# Reading a minibinder's interface with FlgN

The target is the flagellar protein FlgN from an unclassified Bacteriovorax, and the sequence used may be just one domain of it. The site is a long, mostly helical surface that mixes hydrophobic and charged side chains.

Target sequence: MKVFENIMQHLDLLEALTNASQGLLAAAQNGKVDLVDQIIDNRERLINIIRKVQTNVEEEIAKFDLKTVTPEHIQIFKTWSQEVNQIVYVNDKLDIETTEILTNQKEQTTQEIASVFKNRQSFKGYDLSNVKK

The starting binder has 84 residues: MDEAERQIKIFEEEIEKLEKEVEDNPDDEELKEDLEFLKKKLKKVKKDNRYIKLIERIRKYKTFKGLGFPAFKLLKKKFGIDDD

In silico complex, binder last:
């Protein structure tokens, strides 16, 4: 039936999303900022496809004939829903870790500039944090 | 305009002012050093802004509706299935 094929396609795309999110984390860990940017672009396109396929699956389930539905059909739909939520949760955790890494890399660079500022400022009072007057 | 872009514009304006002061006072080596330092700082601020924008794009995933919770709601409504 078409709904079960679309469920399998949806889960395959979610696996690809997880692989992209793992690659994003690895790229951030290795300081490869251009690769991070590229993976974000690809992942955003993938998410748009996943959303469209999920809408199709939901529409097919909503139209599913209650008079012909079996316990096996219900178990498949329940398993699908559980796997979707688990994959979303895993990807959310991966993204939290990635953003923590990127935030730390930003903060490390700021400390290097503060050191240069102290060495080069001849005490004339340039305060770069004071740009919000 | 976001806060980082506003800060960049302020730095660019201050650098422009200092460039004019250096032209007017070509023997003042301290002005020249201050100008070079502000230019290096602006380059760093621009790099930090790139990191901030990448983080914002990653977090965009959390705001996408339709991945996860709608699937549970549909199954509960249609079949009376409880989610774990």
């Amino acid at each position: 039936m078409k709904v079960f094929e679309n469920i399998m396609q949806h889960l395959d795309l979610l696996e690809a999303l997880t692989n992209a999110s793992q690659g994003l984390l690895a790229a951030a860990q290795n300081g490869k900022v251009d690769l991070v940017d590229q993976i974000i672009d690809n992942r955003e396109r993938l998410i748009n496809i996943i959303r469209k396929v999920q809408t199709n699956v939901e529409e097919e389930i909503a139209k599913f004939d209650l008079k012909t539905v079996t316990p096996e059909h219900i178990q498949i739909f329940k398993t699908w829903s559980q796997e979707v939520n688990q994959i979303v949760y895993v990807n959310d955790k991966l993204d939290i870790e990635t953003t923590e890494i990127l935030t730390n890399q930003k903060e490390q660079t700021t400390q290097e500039i503060a050191s240069v500022f102290k060495n080069r400022q001849s005490f004339k009072g340039y305060d770069l944090s004071n740009v919000k007057k | 305009m976001d806060e980082a872009e506003r800060q960049i514009k302020i730095f660019e304006e201050e650098i422009e002012k200092l460039e004019k002061e250096v032209e007017d006072n070509p023997d003042d080596e301290e002005l020249k050093e201050d100008l070079e330092f502000l230019k290096k700082k602006l380059k760093k601020v621009k790099k930090d802004n790139r990191y901030i924008k990448l983080i914002e794009r990653i977090r965009k995933y959390k705001t996408f509706k339709g991945l996860g919770f709608p699937a549970f709601k549909l199954l509960k409504k249609k079949f009376g299935i409880d989610d774990d």

Every structure and binding effect described here comes from computation, not experiment. All replacements are in the binder, and each variant is built on, and compared with, the best design so far.

## Along the binder's second helix

What follows from changing Lys44 to Leu?

Prediction: Binding is stronger, and the replacement is kept. Lysine lies against target Thr109 and Ile113 and hydrogen-bonds to Thr110, whereas leucine touches Glu112 and Ile113. A nonpolar side chain probably suits that isoleucine, though new salt bridges from binder Asp34 to target Arg120 and Lys124 may also help.

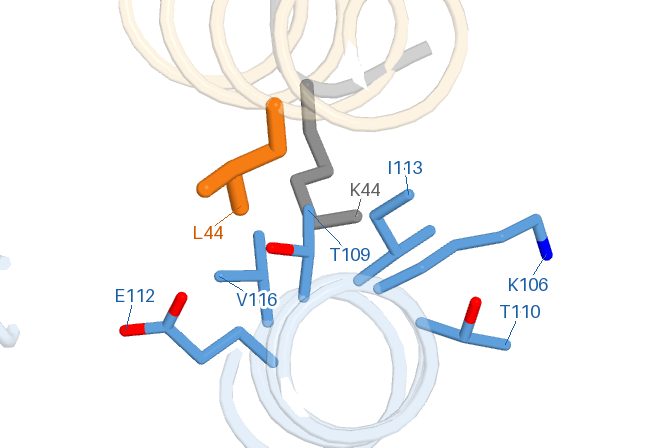
Lys44 to Leu near target Thr109, Thr110, Glu112 and Ile113, with the old side chain gray, the new one orange and target residues blue. Only one of the repeated predictions is pictured each time, with dashes for its possible hydrogen bonds; the text counts only contacts that most of the models share.

How do Leu54 to Arg and Ala71 to Val fare together?

Prediction: The variant is superior by the score, and both carry forward. Arginine keeps leucine's contacts with target Val36 and Ile40, reaches Val33 and forms a salt bridge with Asp37. Valine extends alanine's contact with target Trp80 to Gln54 and Ser81. Either the charge pairing or the fuller packing could be responsible.

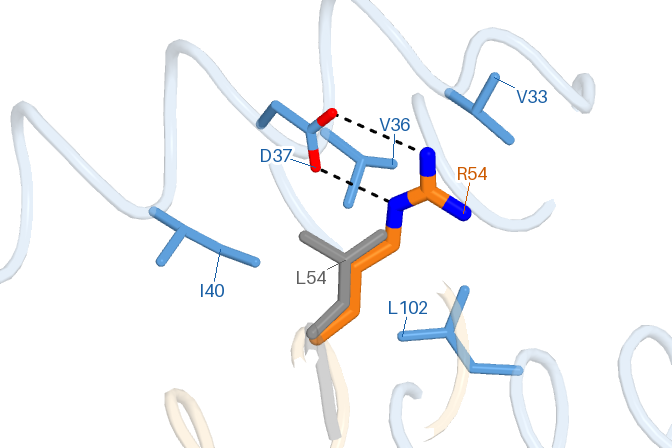
Leu54 to Arg beside target Val33, Val36, Asp37 and Ile40.

What happens with Tyr51 to Ser and Ile81 to Ala?

Prediction: Binding weakens, so neither is adopted. Tyrosine covers target Leu102, Gln105 and Lys106 and hydrogen-bonds to Gln105, while serine reaches only Lys106. In the binder's final loop, isoleucine rests on target Ile74 and Lys78, but alanine merely grazes Lys78. Lost packing at either position could explain the decline.

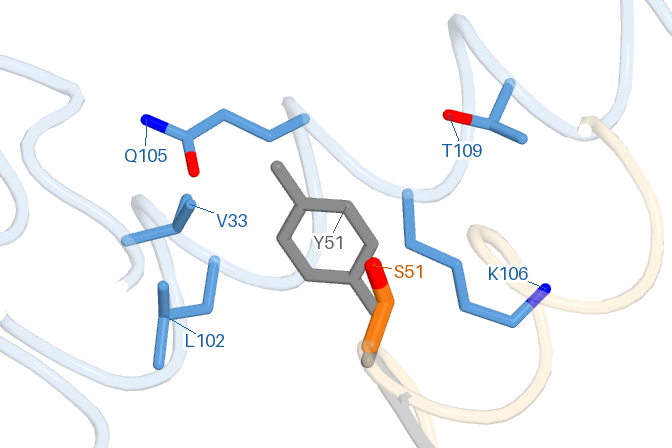
Tyr51 to Ser near target Leu102, Gln105 and Lys106.

What does Arg57 to Tyr do?

Prediction: It diminishes binding and is dropped. Tyrosine still touches target Ile40 and hydrogen-bonds to Glu44, but arginine's salt bridges to Asp41 and Glu44 are gone. This acidic patch appears to prefer a positive charge.

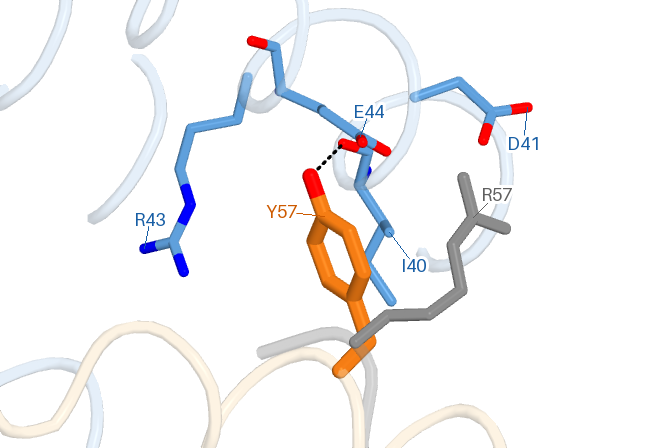
Arg57 to Tyr beside target Ile40, Asp41 and Glu44.

## Near the target's C-terminal end

Does Phe11 to Ile make a difference?

Prediction: The score is about level, and phenylalanine stays. Its ring in the first helix rests on target Leu128, while isoleucine only brushes Leu128 and Val131. That contact seems to matter little in this pose.

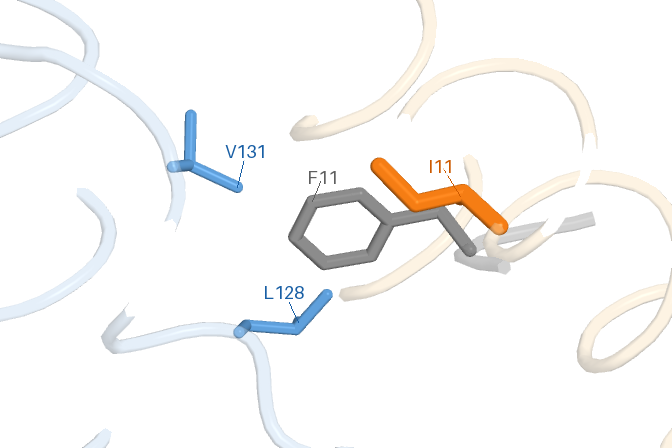
Phe11 to Ile near target Leu128 and Val131.

And Glu30 to Ala?

Prediction: Binding is essentially unchanged, so glutamate remains. Alanine gives up the salt bridge to target Lys124 and finds no steady partner. Such an ion pair may be worth little if water competes for both charges.

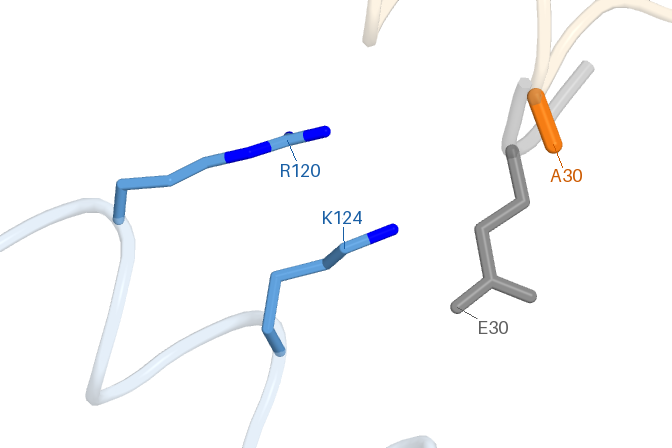
Glu30 to Ala near target Arg120 and Lys124.

## The middle of the interface

How does the binder respond to Glu33 to Leu with Ile55 to Ala?

Prediction: It is far less likely to bind, by the model, and both are discarded. Position 33 hardly touches target Arg120 with either side chain. Isoleucine, however, packs against target Thr99, Leu102 and Thr103, and alanine holds none of them. That loss is the likelier cause, although the replacements are not tested separately.

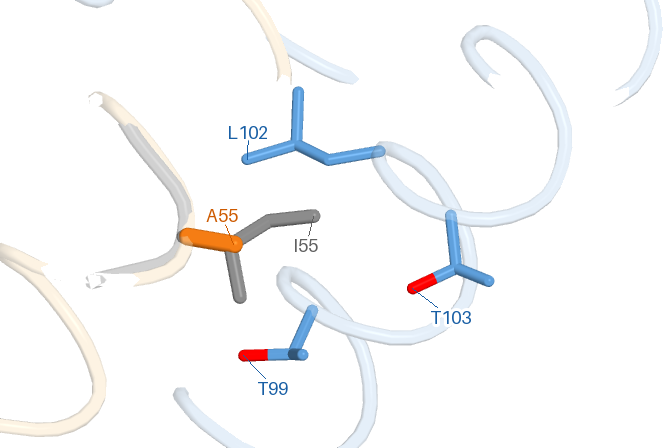
Ile55 to Ala beside target Thr99, Leu102 and Thr103.

What comes of Leu44 to Phe?

Prediction: The effect is roughly neutral, and leucine is retained. The ring keeps target Glu112 and Ile113 and adds Val116, while binder Lys41 loses Ile113. Either hydrophobic residue seems adequate here.

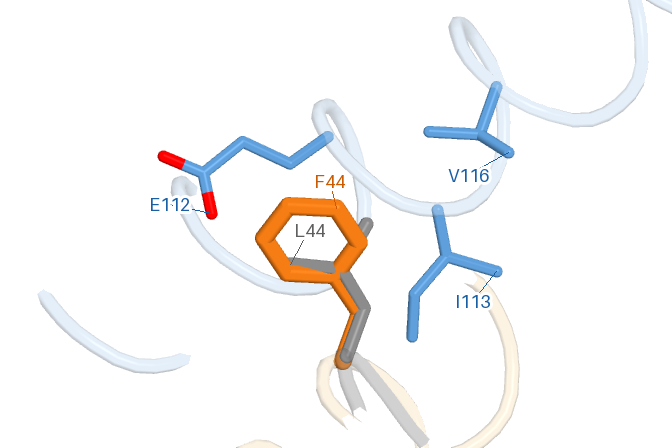
Leu44 to Phe beside target Glu112, Ile113 and Val116.

## The patch around target Ile61 and Phe77

What is the effect of Leu75 to Arg?

Prediction: It is computed to be unfavorable and is set aside. Leucine packs against target Ile61 and Phe77, whereas arginine makes no lasting contact, probably because these nonpolar residues offer its charge no partner. Hydrogen bonds from binder Thr63 and Phe64 to target Asp92 also disappear.

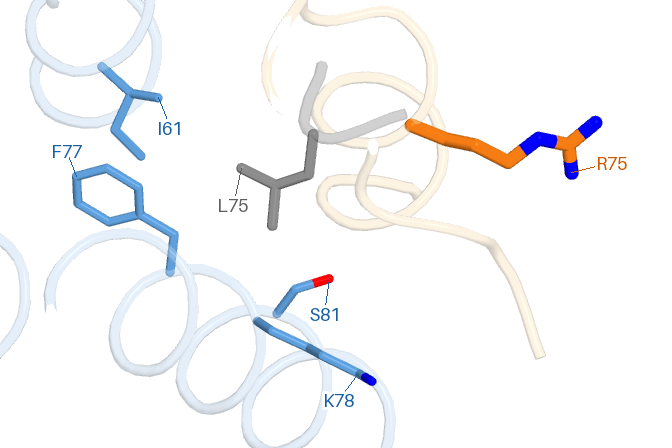
Leu75 to Arg near target Ile61 and Phe77.

How do Phe37 to Leu and Phe79 to His compare?

Prediction: The variant is inferior by the score, so both phenylalanines stay. Leu37 keeps target Val116 and Arg120 but loses Phe123 and Leu128. The more polar His79 abandons the cluster of target Ile61, Leu66, Ile74 and Phe77. Both reduce hydrophobic packing, and their shares cannot be separated.

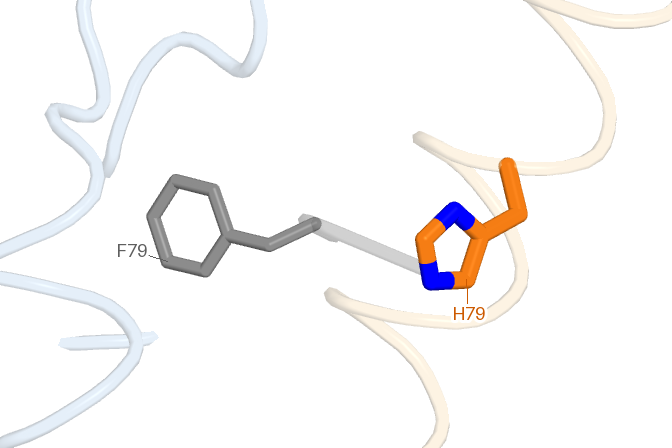
Phe79 to His, with the old binder laid onto the new pose and no target residue near enough to draw.

What about Lys62 to Tyr with Leu74 to Phe?

Prediction: The pair boosts binding and joins the best design so far. Lysine only skims target Asp92, but tyrosine packs against Ile47, Val88, Asn91 and Asp92, hydrogen-bonding to Asp95 and the backbone of Asn91 and Asp92. Phe74 touches target Glu58 and Ile61, as leucine does.

The pose also shifts, bringing binder Phe11 onto target Thr110, Ile113 and Phe117. Tyrosine's mix of ring and hydroxyl is a plausible contributor, but its effect is not isolated.

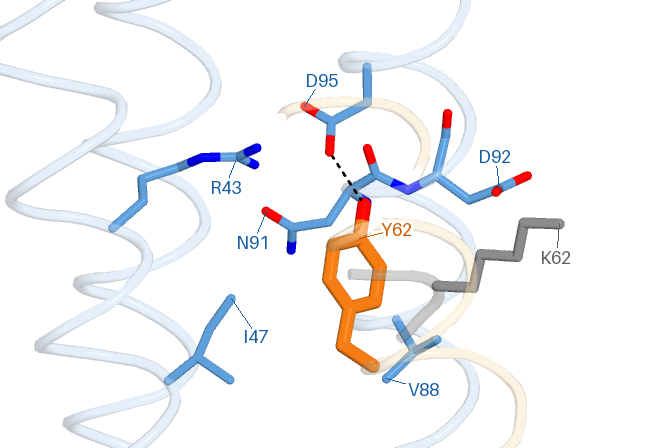
Lys62 to Tyr among target Ile47, Val88, Asn91, Asp92 and Asp95.

## The first helix and positions 47 and 51

What results from Glu14 to Trp and Lys47 to Ile?

Prediction: Binding stays about the same, and neither is taken up. Tryptophan touches target Phe117, as glutamate does. Isoleucine loses lysine's salt bridge to target Asp34 and scarcely reaches Val33. The effects may be small or may cancel.

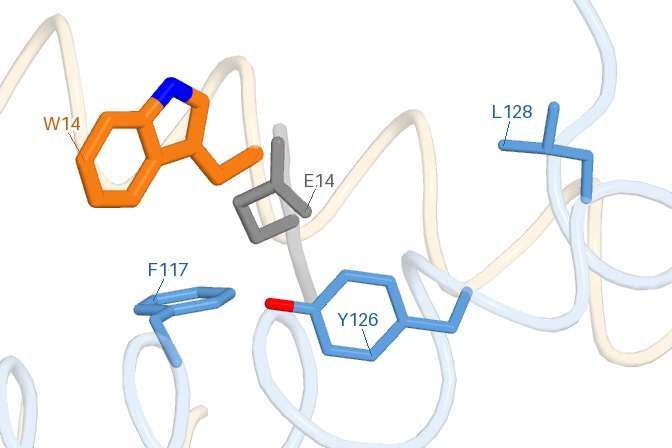
Glu14 to Trp near target Phe117, Tyr126 and Leu128.

How does Ile10 to Met with Tyr51 to Trp turn out?

Prediction: Binding is much weaker, and the variant is rejected. Neither residue at position 10 has a steady target contact. Tyr51 now lies on target Val33, Val36, Asp37 and Ile40, whereas tryptophan meets Val33, Leu102, Gln105 and Lys106 and hydrogen-bonds to Thr109.

The pose changes, and binder Phe11 loses target Thr110, Ile113 and Phe117. The bigger ring may not fit tyrosine's place, though an indirect effect of methionine is possible.

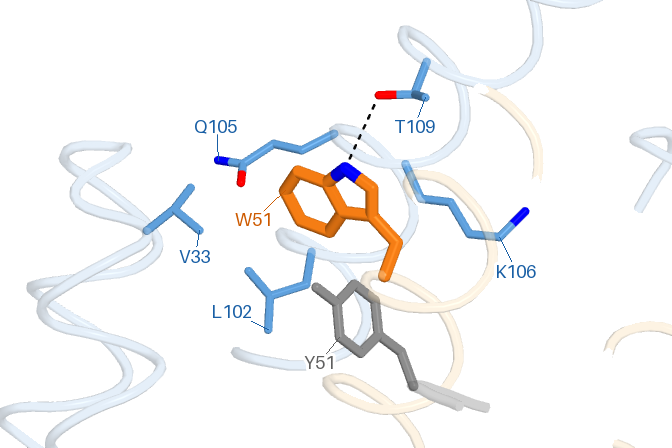
Tyr51 to Trp near target Val33, Leu102, Gln105, Lys106 and Thr109, with the old binder laid onto the new pose.

What if the replacements are Ile10 to Tyr and Leu18 to Tyr?

Prediction: The design is less likely to bind, by the model, and is not kept. Position 10 remains out of steady contact, and Tyr18 loses leucine's hold on target Arg120. The pose moves, again stripping binder Phe11 of the same partners. Added bulk may disturb how the first helix sits, but the contacts do not show which tyrosine matters.

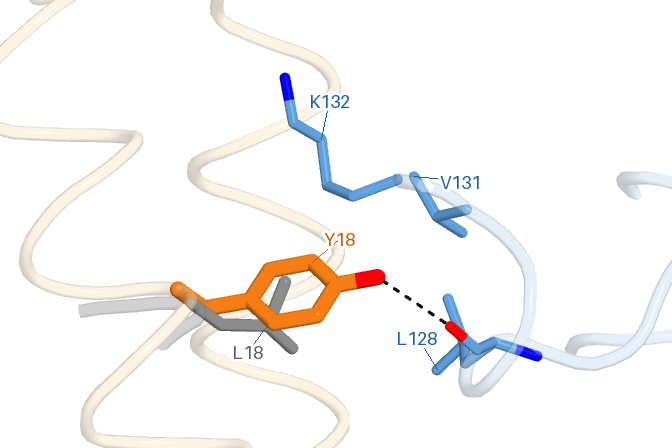
Leu18 to Tyr near target Leu128, Val131 and Lys132, with the old binder laid onto the new pose.

## Beside target Asn85

What does Phe72 to Lys bring?

Prediction: It is computed to be favorable and carries forward. Phenylalanine barely reaches target Ser81 and Asn85, while lysine settles against Asn85. A flexible, charged side chain may suit this polar spot better than a ring. Nearby, binder Asp83 gains a hydrogen bond to target Ser81, and Phe74 reaches target Ala62.

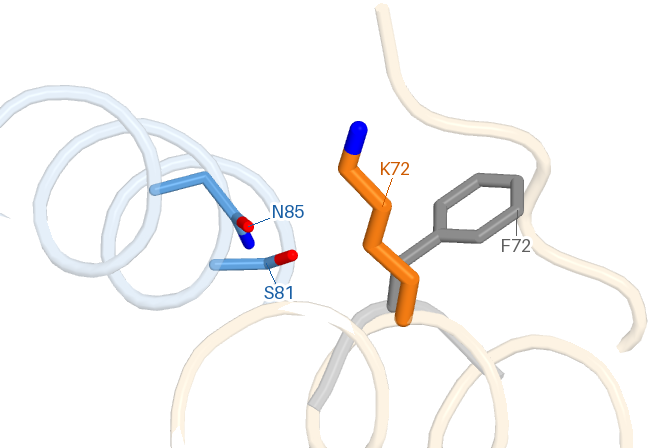
Phe72 to Lys beside target Ser81 and Asn85.

## Across both binder helices

How do Leu18 to Val and Lys41 to Arg perform?

Prediction: The score hardly moves, and neither is retained. Valine only grazes target Phe117 and Arg120, loosening leucine's contact with the latter. Arginine reproduces lysine's packing on target Thr109 and Ile113 and its salt bridge to Glu112, so either positive residue seems to serve.

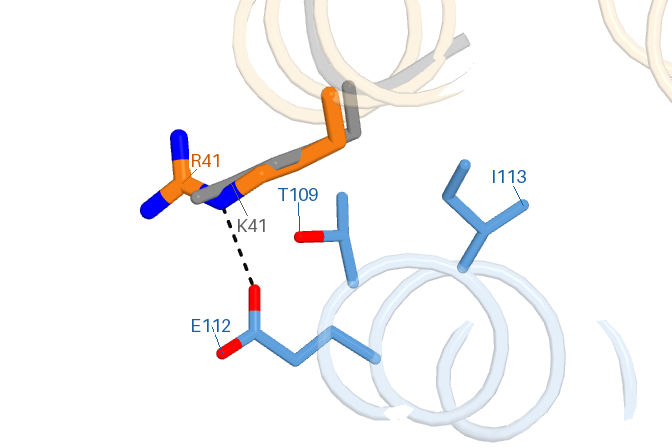
Lys41 to Arg beside target Thr109, Glu112 and Ile113.

And Leu18 to Ala with Tyr51 to Phe?

Prediction: Binding is comparable, leaving the best design so far in place. Alanine loses target Arg120, which binder Asp28 and Leu31 pick up. Phenylalanine matches tyrosine's contacts with target Val33, Val36, Asp37 and Ile40, suggesting that the hydroxyl is dispensable in this pose.

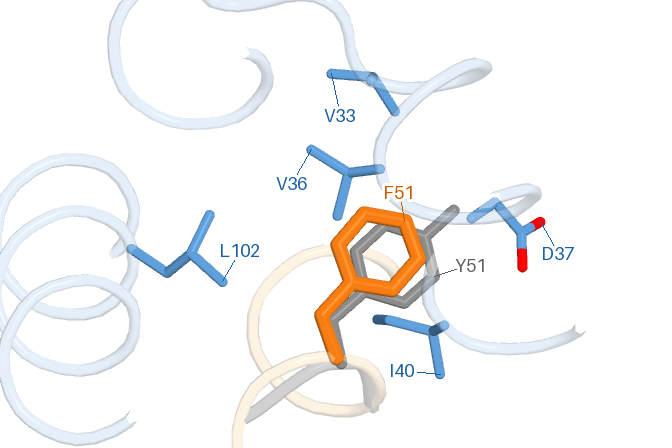
Tyr51 to Phe beside target Val33, Val36, Asp37 and Ile40.

What is the outcome of Ile55 to Phe?

Prediction: It sharply diminishes binding, so isoleucine stays. Isoleucine now sits among target Leu24, Ile40, Asp95 and Thr99, and phenylalanine trades Ile40 for Thr98. Binder Arg54 loses its salt bridge to target Asp37, while Arg59 and Tyr62 lose packing on target Asp92. The ring probably fits poorly and displaces its neighbors.

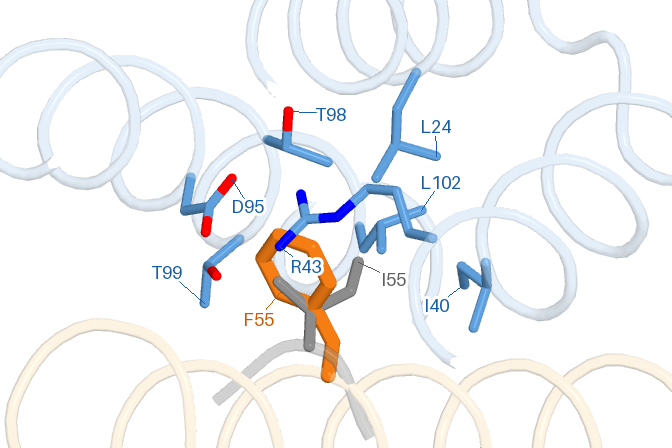
Ile55 to Phe among target Leu24, Ile40, Asp95, Thr98 and Thr99.

Does Glu21 to Ser alter anything?

Prediction: There is no clear change, and glutamate is kept. Serine gives up the salt bridge to target Arg120, while binder Leu31 gains contact with that arginine. This ion pair appears expendable.

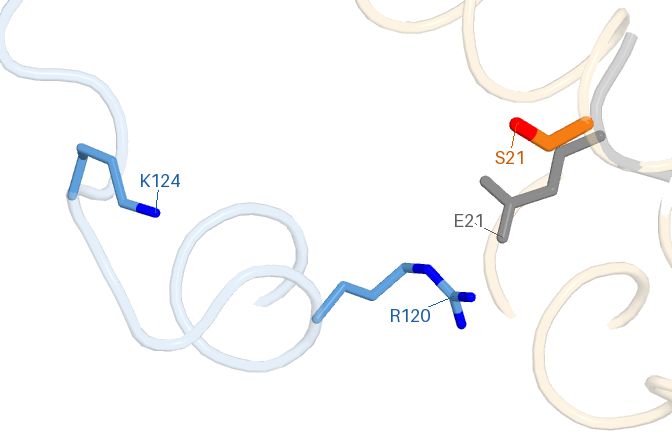
Glu21 to Ser near target Arg120 and Lys124.

## The whole interface

The best design overall combines Lys44 to Leu, Leu54 to Arg, Lys62 to Tyr, Ala71 to Val, Phe72 to Lys and Leu74 to Phe. Its predicted binding is far stronger than that of the starting binder, and its interface is modelled with confidence.

Final sequence: MDEAERQIKIFEEEIEKLEKEVEDNPDDEELKEDLEFLKKKLKLVKKDNRYIKRIERIRKYYTFKGLGFPVKKFLKKKFGIDDD

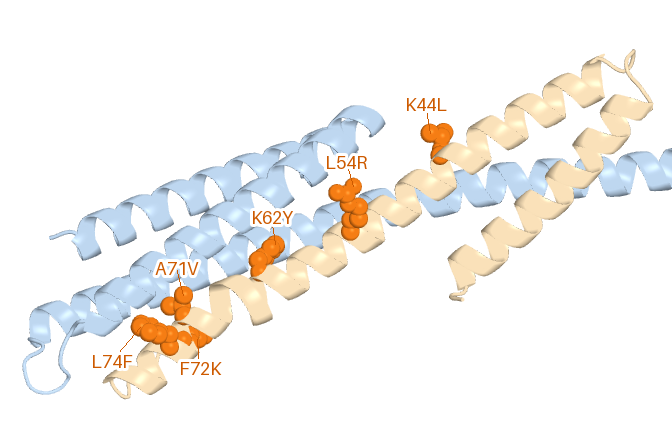
The whole final complex, with the target pale blue, the binder pale orange and side chains that differ from the start as orange spheres.

At the center, the predictions favor a medium-sized, branched hydrophobic residue, Ile55, against target Leu24, Ile40 and Thr99. Beside it, they favor Tyr or Phe at binder position 51, and arginines at 54 and 57 facing target Asp37, Asp41 and Glu44. The evidence for Arg54 comes from a paired replacement.

Farther along, they favor Tyr62 reaching target Asn91, Asp92 and Asp95, and Val71 on target Trp80, although neither is tested alone. Lys72 suits target Asn85, while nonpolar Leu75, Phe79 and Ile81 cover the region around target Ile61, Ile74 and Phe77. Leucine or phenylalanine is favored over lysine at binder position 44 in the earlier pose, but in the final one Phe11, Leu38 and Leu42 supply the hydrophobic cover for target Ile113.

The predictions argue against a ring at binder position 55, a charge at 75 and loss of the charge at 57. Paired replacements also caution against alanine at 55 or 81, serine or tryptophan at 51, leucine at 37, histidine at 79 and added bulk at 10 or 18. The outlying salt bridges from binder Glu21 and Glu30 can each be given up at little predicted cost.